# Redesigning a minibinder for UDP-N-acetylglucosamine kinase

The target is UDP-N-acetylglucosamine kinase from Ktedonobacteria.

Target sequence: MLVKVFVLGRPGSGKTTAIHHLLKLARQSNFTALHMDDYRILHRMSQEDTRHIRFRTTAYGGFDVLDLSVFDTALHILEQQVQALANLEQDGIVTIEFARNDYWQALQQFSAGFLQDAYVFFVDADLDTCIDRIYQRIESSEVTNNHFVSDYIMRTYYDHDNWLYMCSHMNAHLRSEQQIYKEVRAFRNAGNLQALLDIIEDFAKQLFQREFQQTIIPQKVLTHA

Starting minibinder: MRRRRLFPKFPLFFRAVAFVVNDPRLDRLERQFSRAAARGNVRAMLRYARRALRYLERLARSNRNYRHLVRRFRRFVRRLA

Co-folded model of the target and the binder:
């Protein structure tokens, strides 16, 4: 059984750190740990847009979206790709990563059946911190150009989003007969790495106990070998 | 662009595997497979799928997350033959 875990937040919010740690904990407990994002789908769409009608290329191998309808198309494709893997014979998780300024509208692009057994984790950080992290990633020797978002797009499209409203709304639905998601969590990433890792470990512990009836192996024991 | 009735699901599965693995060679093979599927060229589809399976088997020797993908992909290749 492949459990769906949405990991959402602005570019540079700390989603990559959260995802990496969650996948590591799953692998350490002998679960399949897969990751999918909409960026690679959008990137492929931008490469196919040879007339530059829907996308514009940017510095560092990135792209800007000119036609916002591609965001919805990418989420439809993302659901289809995750569902294509649903018949794997091993228990595990698939993390599903994207960023939008309107998560209410974005999550409505997925079928209700796809959402009703999913976990959701929001990672929030202030805009200037996100921008700084994006540029730090470019300057490192291991820059991934696939995740560059320009300062302009960060300050216009990603300046605000509705993750806090979505957390309140989604949690209200969890308590009703109209339950859509299994669990919704959020974390304000103020730069304390250990706090982020601790909340991910608590989230993973509850998820693995609930879905697989398994206690995770503590990472600290493994790192002192 | 019109998808051929015979192969509506084959490019989707291969593409999902390629995106999960995130490997440039597997991505290239998937694109070649999808072009062959759009033309209805079953012989070319099978050739690219077999190359992808051999490469995925090599990746799975060092990454056990891919073992179940290899088993599922092997069944996928058999269905093409």
């Amino acid at each position: 059984m492949l459990v769906k875990v949405f990991v959402l937040g602005r570019p540079g919010s700390g989603k990559t750190t959260a995802i990496h740690h969650l996948l590591k904990l799953a692998r350490q407990s002998n679960f399949t740990a897969l990751h999918m994002d909409d960026y690679r789908i959008l990137h492929r769409m931008s490469q196919e847009d040879t007339r530059h009608i829907r996308f514009r290329t940017t510095a560092y191998g990135g792209f800007d979206v000119l036609d916002l309808s591609v965001f919805d198309t990418a989420l439809h494709i993302l659901e289809q790709q995750v569902q294509a893997l649903a018949n794997l014979e091993q228990d595990g998780i698939v993390t599903i990563e994207f960023a939008r300024n309107d998560y209410w509208q974005a999550l409505q692009q997925f079928s209700a059946g796809f959402l009703q057994d999913a976990y959701v984790f929001f990672v929030d950080a202030d805009l200037d911190t996100c921008i700084d992290r994006i540029y730090q990633r470019i300057e490192s020797s291991e820059v991934t150009n696939n995740h560059f978002v320009s300062d302009y797009i960060m300050r216009t499209y990603y300046d605000h989003d509705n993750w806090l409203y979505m957390c309140s709304h989604m949690n209200a639905h969890l308590r009703s007969e109209q339950q859509i998601y299994k669990e919704v969590r959020a974390f304000r990433n103020a730069g304390n790495l250990q706090a982020l890792l601790d909340i991910i470990e608590d989230f993973a512990k509850q998820l693995f106990q609930r879905e697989f009836q398994q206690t995770i192996i503590p990472q600290k024991v493994l790192t002192h070998a | 662009m019109r998808r051929r009735r015979l192969f509506p699901k084959f490019p989707l599965f291969f593409r999902a595997v390629a995106f999960v693995v995130n490997d440039p060679r597997l991505d290239r093979l998937e694109r070649q497979f999808s072009r062959a599927a759009a033309r209805g060229n079953v012989r070319a589809m099978l050739r690219y799928a077999r190359r992808a399976l051999r490469y995925l088997e090599r990746l799975a020797r060092s990454n056990r997350n891919y073992r179940h993908l290899v088993r599922r992909f092997r069944r996928f290749v058999r269905r093409l033959a």

All structures and outcomes here are computed predictions, and none was measured in an experiment.

## Round 1: Arg72Trp

Arg72Trp leaves predicted binding about where it was. Arg72, in the binder's fourth helix, rests against Leu88 in a target loop. Tryptophan keeps that contact and reaches the target's Asn87 too, while the binder's Phe19 trades some neighbours for others. The extra aromatic surface seems to buy little, and the starting sequence remains the working design.

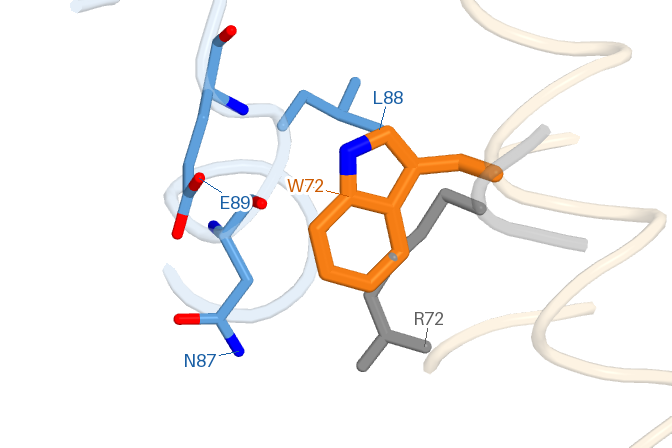
Arg72Trp beside target residues Asn87, Leu88 and Glu89, with the old side chain in gray, the new one in orange and the target's residues in blue. Here and below, any dashes link polar atoms that lie close in one sampled model; the text follows the consensus of the predictions, so the two can differ.

## Round 2: Val20Asp

Val20Asp is predicted to impair binding. Val20, in the binder's first helix, sits against a hydrophobic patch formed by the target's Leu34, Met36 and Leu85. With aspartate there, no reliable bound arrangement emerges. The likely cost is pulling a charged group out of water and pressing it against greasy side chains. Valine stays.

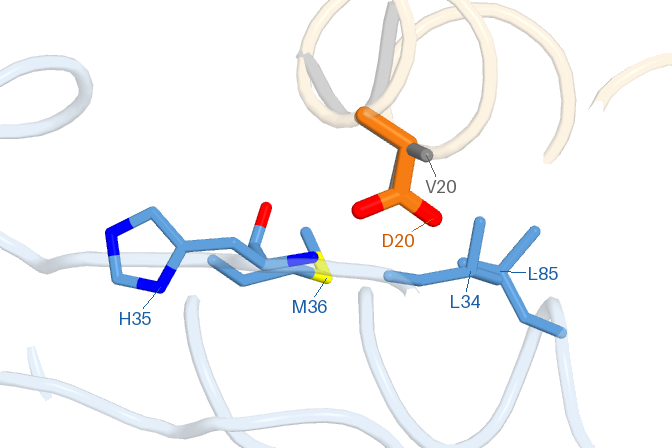
Val20Asp laid onto the earlier design's pose, with target residues Leu34, His35, Met36 and Leu85.

## Round 3: Phe19Tyr

The computed verdict on Phe19Tyr is an equivalent binder. Phe19, also in the first helix, lies against the target's Arg40, Ile41, Arg44 and Gln81, and its backbone hydrogen-bonds to Arg40. Tyrosine keeps that bond and the packing on Arg40 and Ile41, but exchanges Arg44 and Gln81 for Met36. The added hydroxyl finds no hydrogen-bond partner on the target, and the change is not kept.

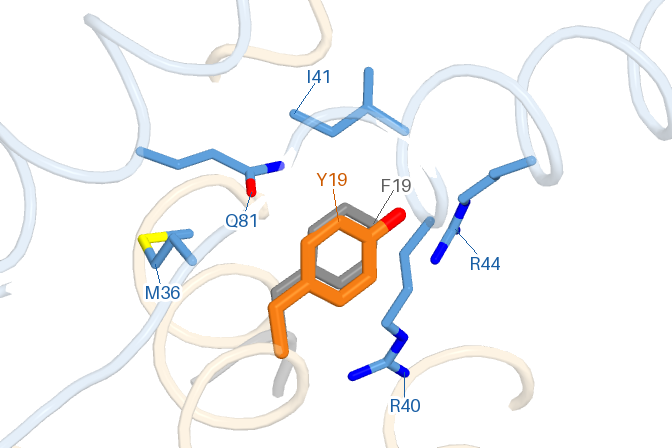
Phe19Tyr among target residues Met36, Arg40, Ile41, Arg44 and Gln81.

## Round 4: Val17Ile

Set against the working design, Val17Ile is a weaker binder in the model. The binder's Val17 only grazes the target's Leu85, yet lengthening it by one carbon leaves the complex without a dependable pose. So light a contact does not explain the loss. Isoleucine may disturb how the first helix sits within the binder, and it is set aside.

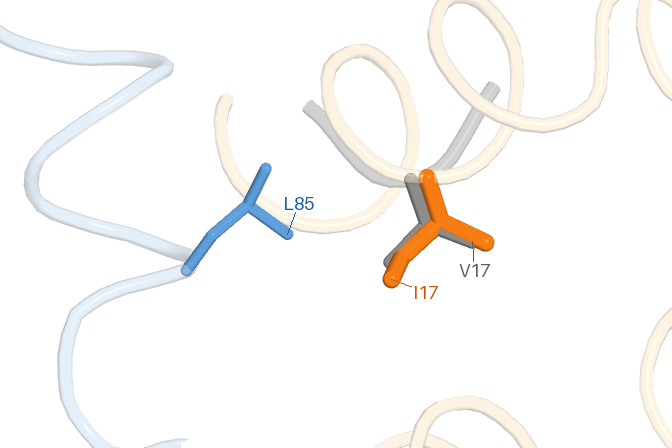
Val17Ile next to the target's Leu85.

## Round 5: Pro8Tyr and Leu12Ile

Together, Pro8Tyr and Leu12Ile produce tighter predicted binding. Both lie in the binder's first helix. Position 8 has no consistent contact with the target before or after. Leu12 lies against the target's Gln80, Gln81 and Ala84, and isoleucine keeps only the glutamines.

The gains appear elsewhere. The binder's Asp27 forms a salt bridge with the target's Arg44, its His68 settles against Leu88, and its Arg72 hydrogen-bonds to the backbone of Ala84, although its Asn22 stops packing against Arg40. Replacing proline could steady the helix, or isoleucine could shift how it docks, but neither change is tested alone. Both enter the working design.

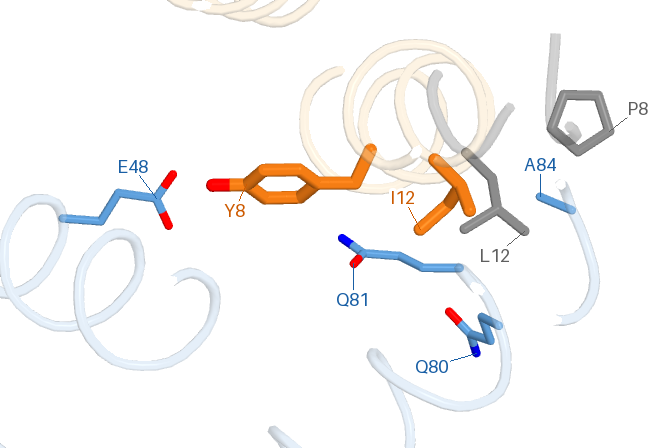
Leu12Ile and Pro8Tyr, with target residues Glu48, Gln80, Gln81 and Ala84.

## Round 6: Ala16Ile

Ala16Ile sharply impairs predicted binding. The binder's Ala16 tucks its methyl group against Gln81 and Leu85 on a target helix, and with isoleucine the model finds no convincing docked position. A larger hydrophobic residue might seem a natural partner for leucine, but the helices probably approach too closely to admit a branched side chain. Alanine stays.

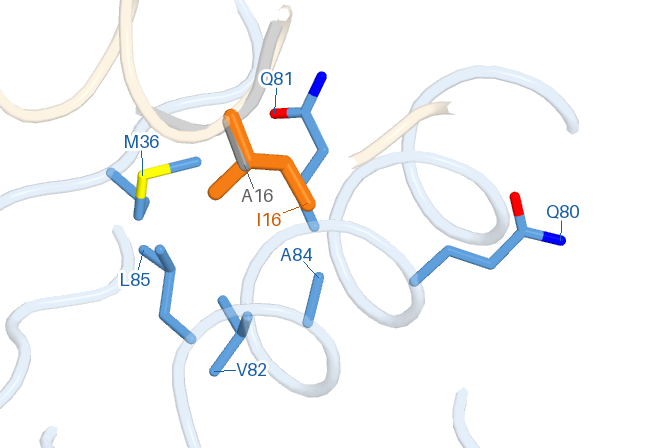
Ala16Ile laid onto the earlier design's pose, near target residues Met36, Gln81, Ala84 and Leu85.

## Round 7: Phe19Glu and Asp27Asn

For Phe19Glu with Asp27Asn, the predicted verdict is a much poorer binder. The binder's Phe19 lies against the target's Arg40, Ile41, Arg44 and Gln81, while Asp27, in the binder's second helix, forms salt bridges with both arginines. The variant has no trustworthy pose.

Asparagine gives up the charge behind those bridges. Glutamate brings a new charge near the arginines, but may be awkwardly buried beside Ile41. Either or both could be responsible, and neither is kept.

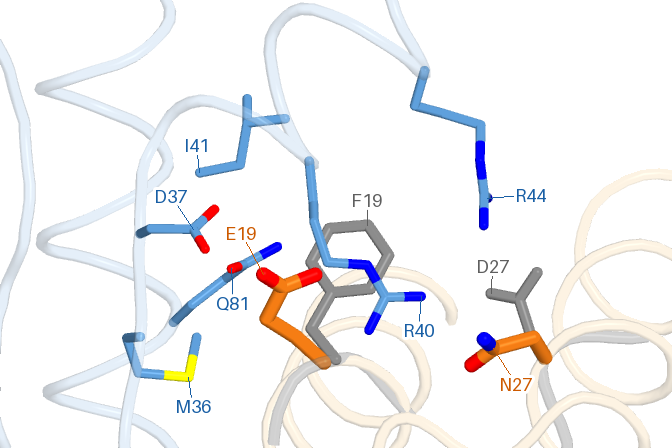
Phe19Glu and Asp27Asn laid onto the earlier design's pose, with target residues including Asp37, Arg40, Ile41 and Arg44.

## Round 8: Ala16Leu

Compared with the working design, Ala16Leu is expected to bind far more weakly. Alanine's fit against the target's Gln81 and Leu85 again gives way to an uncertain pose. Leucine branches farther from the backbone than isoleucine and generally suits helices better, so their shared result points to size as the problem. The change is dropped.

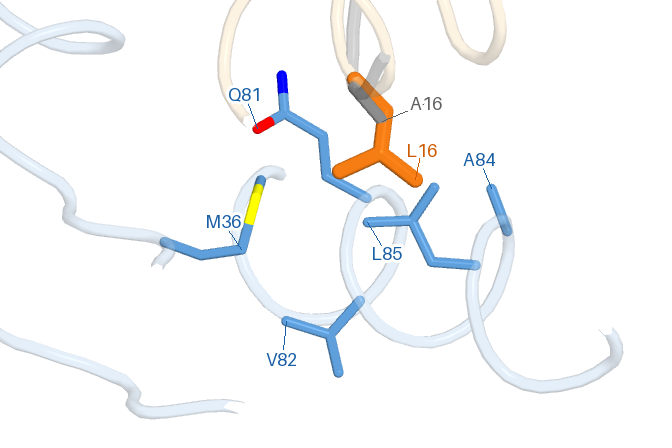
Ala16Leu laid onto the earlier design's pose, near target residues Met36, Gln81, Ala84 and Leu85.

## Round 9: Arg15Gln

What Arg15Gln produces in the model is stronger binding. Arg15, in the binder's first helix, presses against the target's Arg44, putting positive charges close together. Neutral glutamine removes that pairing and hydrogen-bonds to the target's Gln81.

The binder's Asp27 loses its bridge to Arg44, and its His68 and Arg72 no longer pack against the target's Leu88. Relief from repulsion, together with the new bond, apparently outweighs those losses. Gln15 joins the working design.

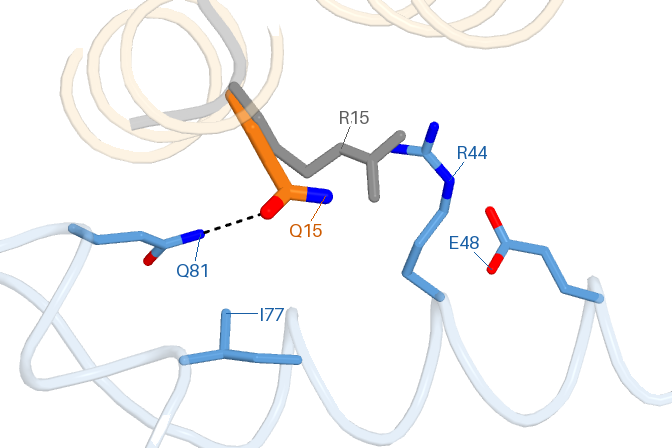
Arg15Gln with target residues Arg44, Glu48, Ile77 and Gln81.

## Round 10: Gln15Lys

Gln15Lys badly impairs predicted binding. The binder's glutamine hydrogen-bonds to the target's Gln81, whereas the lysine variant cannot be placed on the target with confidence. Lysine returns a positive charge to the neighbourhood of the target's Arg44. Both basic residues tried here fare worse than glutamine, which supports repulsion as the explanation. Gln15 stays.

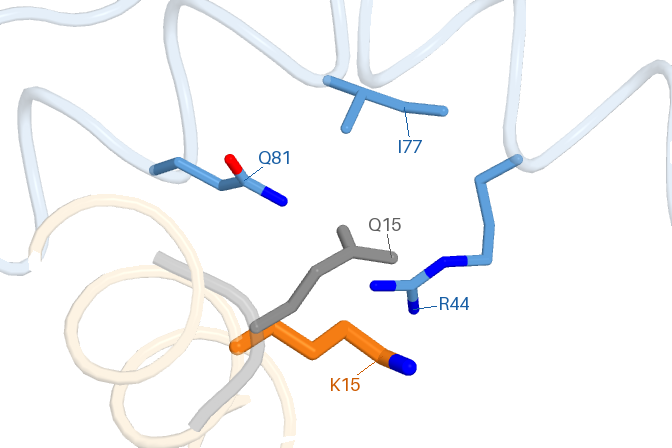
Gln15Lys with target residues Arg44, Ile77 and Gln81.

## Round 11: Ala16Arg and Arg71Gln

The modelled verdict on Ala16Arg with Arg71Gln is a greatly weakened binder. The binder's Ala16 fits against the target's Gln81 and Leu85, while Arg71, in the binder's fourth helix, just brushes the target's Glu89. With both replaced, no clear binding pose remains. Crowding at position 16 would agree with the isoleucine and leucine results, though a contribution from Arg71Gln cannot be excluded. Both changes are discarded.

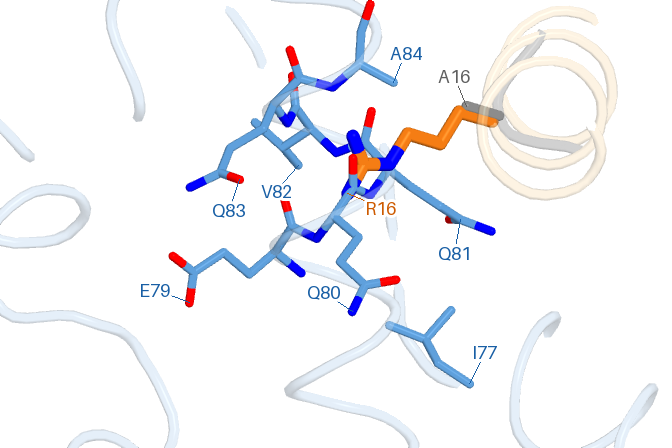
Ala16Arg laid onto the earlier design's pose, near target residues including Ile77, Gln80, Gln81 and Ala84.

## Round 12: Phe19Ser

Set against the working design, Phe19Ser is a far stronger predicted binder. Serine gives up the ring's packing on the target's Arg40, Ile41, Arg44 and Gln81, and makes only glancing contacts with His35, Met36, Asp37, Arg40 and Gln81. Meanwhile, the binder's Gln15 now packs against the target's Arg44 and Gln81, and its Ser34 hydrogen-bonds to Arg44.

A plausible reading is that the ring keeps other residues from settling against the target. That would also fit the unchanged result with equally bulky tyrosine. A residue can touch a lot of the target without being the best choice for its position. Ser19 is carried forward.

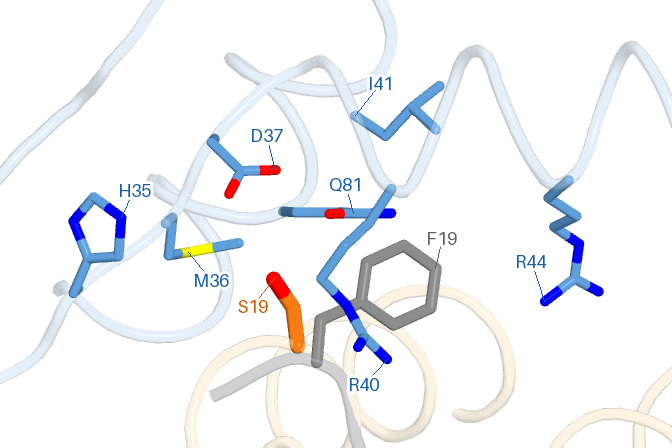
Phe19Ser among target residues including His35, Met36, Asp37, Arg40, Arg44 and Gln81.

## Round 13: Val20Asn

Val20Asn produces much weaker predicted binding. The binder's Val20 now rests on Leu34 and Met36 in a target strand. Asparagine keeps Leu34 and hydrogen-bonds to the backbone of His35, but loses Met36.

Elsewhere, the binder's Gln15 stops packing on the target's Gln81, and its Asn65 loses a hydrogen bond to the backbone of Ala33. New packing of Asn65 and His68 against the target's Arg27 and Thr32, respectively, does not compensate. Taken with aspartate, this suggests the patch disfavors polar side chains even when they are uncharged. Valine stays.

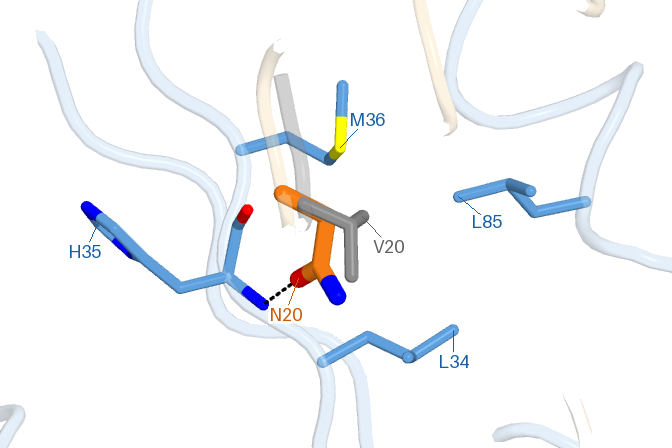
Val20Asn beside target residues Leu34, His35, Met36 and Leu85.

## Round 14: Asn22Leu

Asn22Leu is expected to impair binding severely. Asn22, in the loop after the binder's first helix, hydrogen-bonds to the target's Arg40. Leucine can lie against that arginine but cannot bond through its side chain, and the binder's Gln15 also loses its packing on the target's Gln81. Arg40 seems to need a polar partner here, and asparagine may help shape the loop as well. The change is not kept.

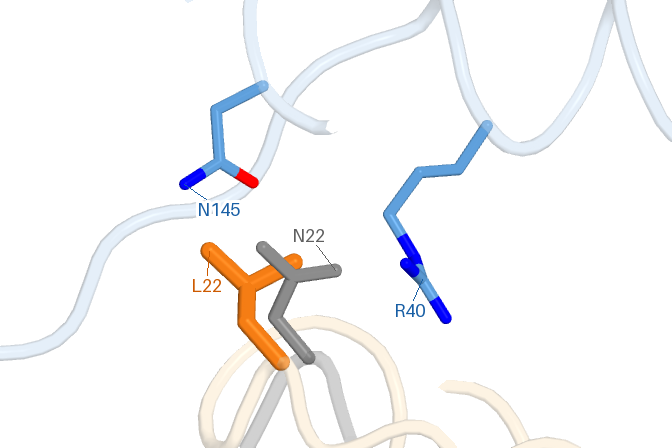
Asn22Leu with target residues Arg40 and Asn145.

## Round 15: Arg31Glu

The predicted verdict on Arg31Glu is a comparable binder. Arg31, in the binder's second helix, hydrogen-bonds to the target's Gln47. Glutamate loses this bond and only skims the target's Arg44 without forming a salt bridge, while the binder's Gln15 stops packing against Arg44. A friendlier charge may offset the lost contacts, or the position may simply matter little. The working design keeps Arg31.

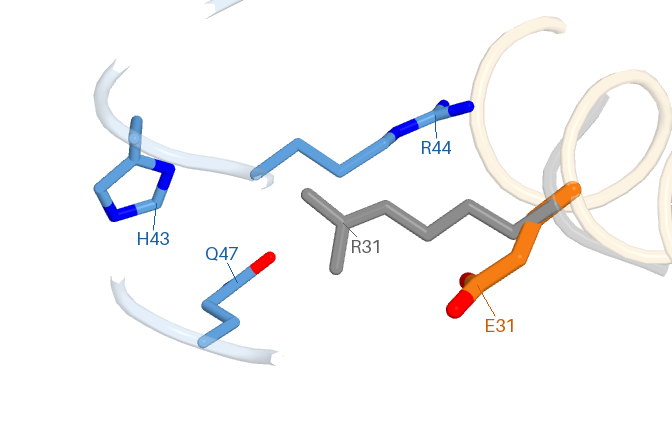
Arg31Glu with target residues His43, Arg44 and Gln47.

## The final design

The best design overall carries Pro8Tyr, Leu12Ile, Arg15Gln and Phe19Ser. It is predicted to bind far better than the starting sequence, and its interface is modelled with confidence.

Final sequence: MRRRRLFYKFPIFFQAVASVVNDPRLDRLERQFSRAAARGNVRAMLRYARRALRYLERLARSNRNYRHLVRRFRRFVRRLA

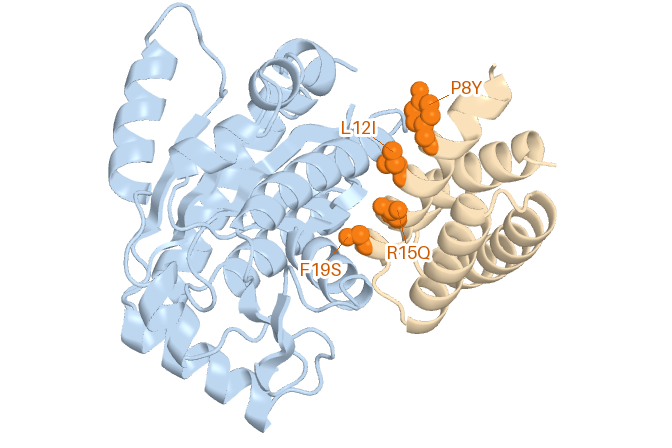
The whole final complex, with the target in pale blue, the binder in pale orange and the side chains that differ from the start as orange spheres.

## What this target wants from a binder

The predictions favor a first helix that fits closely against the target. Binder residues Ile12, Phe13 and Ala16 cover the target's Gln80, Gln81, Ala84 and Leu85, while Val20 covers Leu34 and Met36. Position 16 does best kept tiny, position 20 hydrophobic and position 17 as valine. At position 19, small, neutral serine beats an aromatic ring. Tyr8 and Ile12 are supported only as a pair.

Around the target's Arg40 and Arg44, the predictions favor polar and acidic partners. The binder's Asn22, Asp27 and Ala18 backbone engage Arg40. Its Glu30 and Ser34 engage Arg44, and neutral Gln15 lies against that arginine while bonding to the target's Gln81. Farther out, the binder's Asn65 and His68 meet the target's Ala33 backbone and Gln90, and positions 31 and 72 tolerate the substitutions tried.

The choices to avoid in the binder, by these predictions, are positive charge at position 15, bulk at 16, polar side chains at 20, a hydrophobic replacement for Asn22, and the combination of Glu19 with Asn27.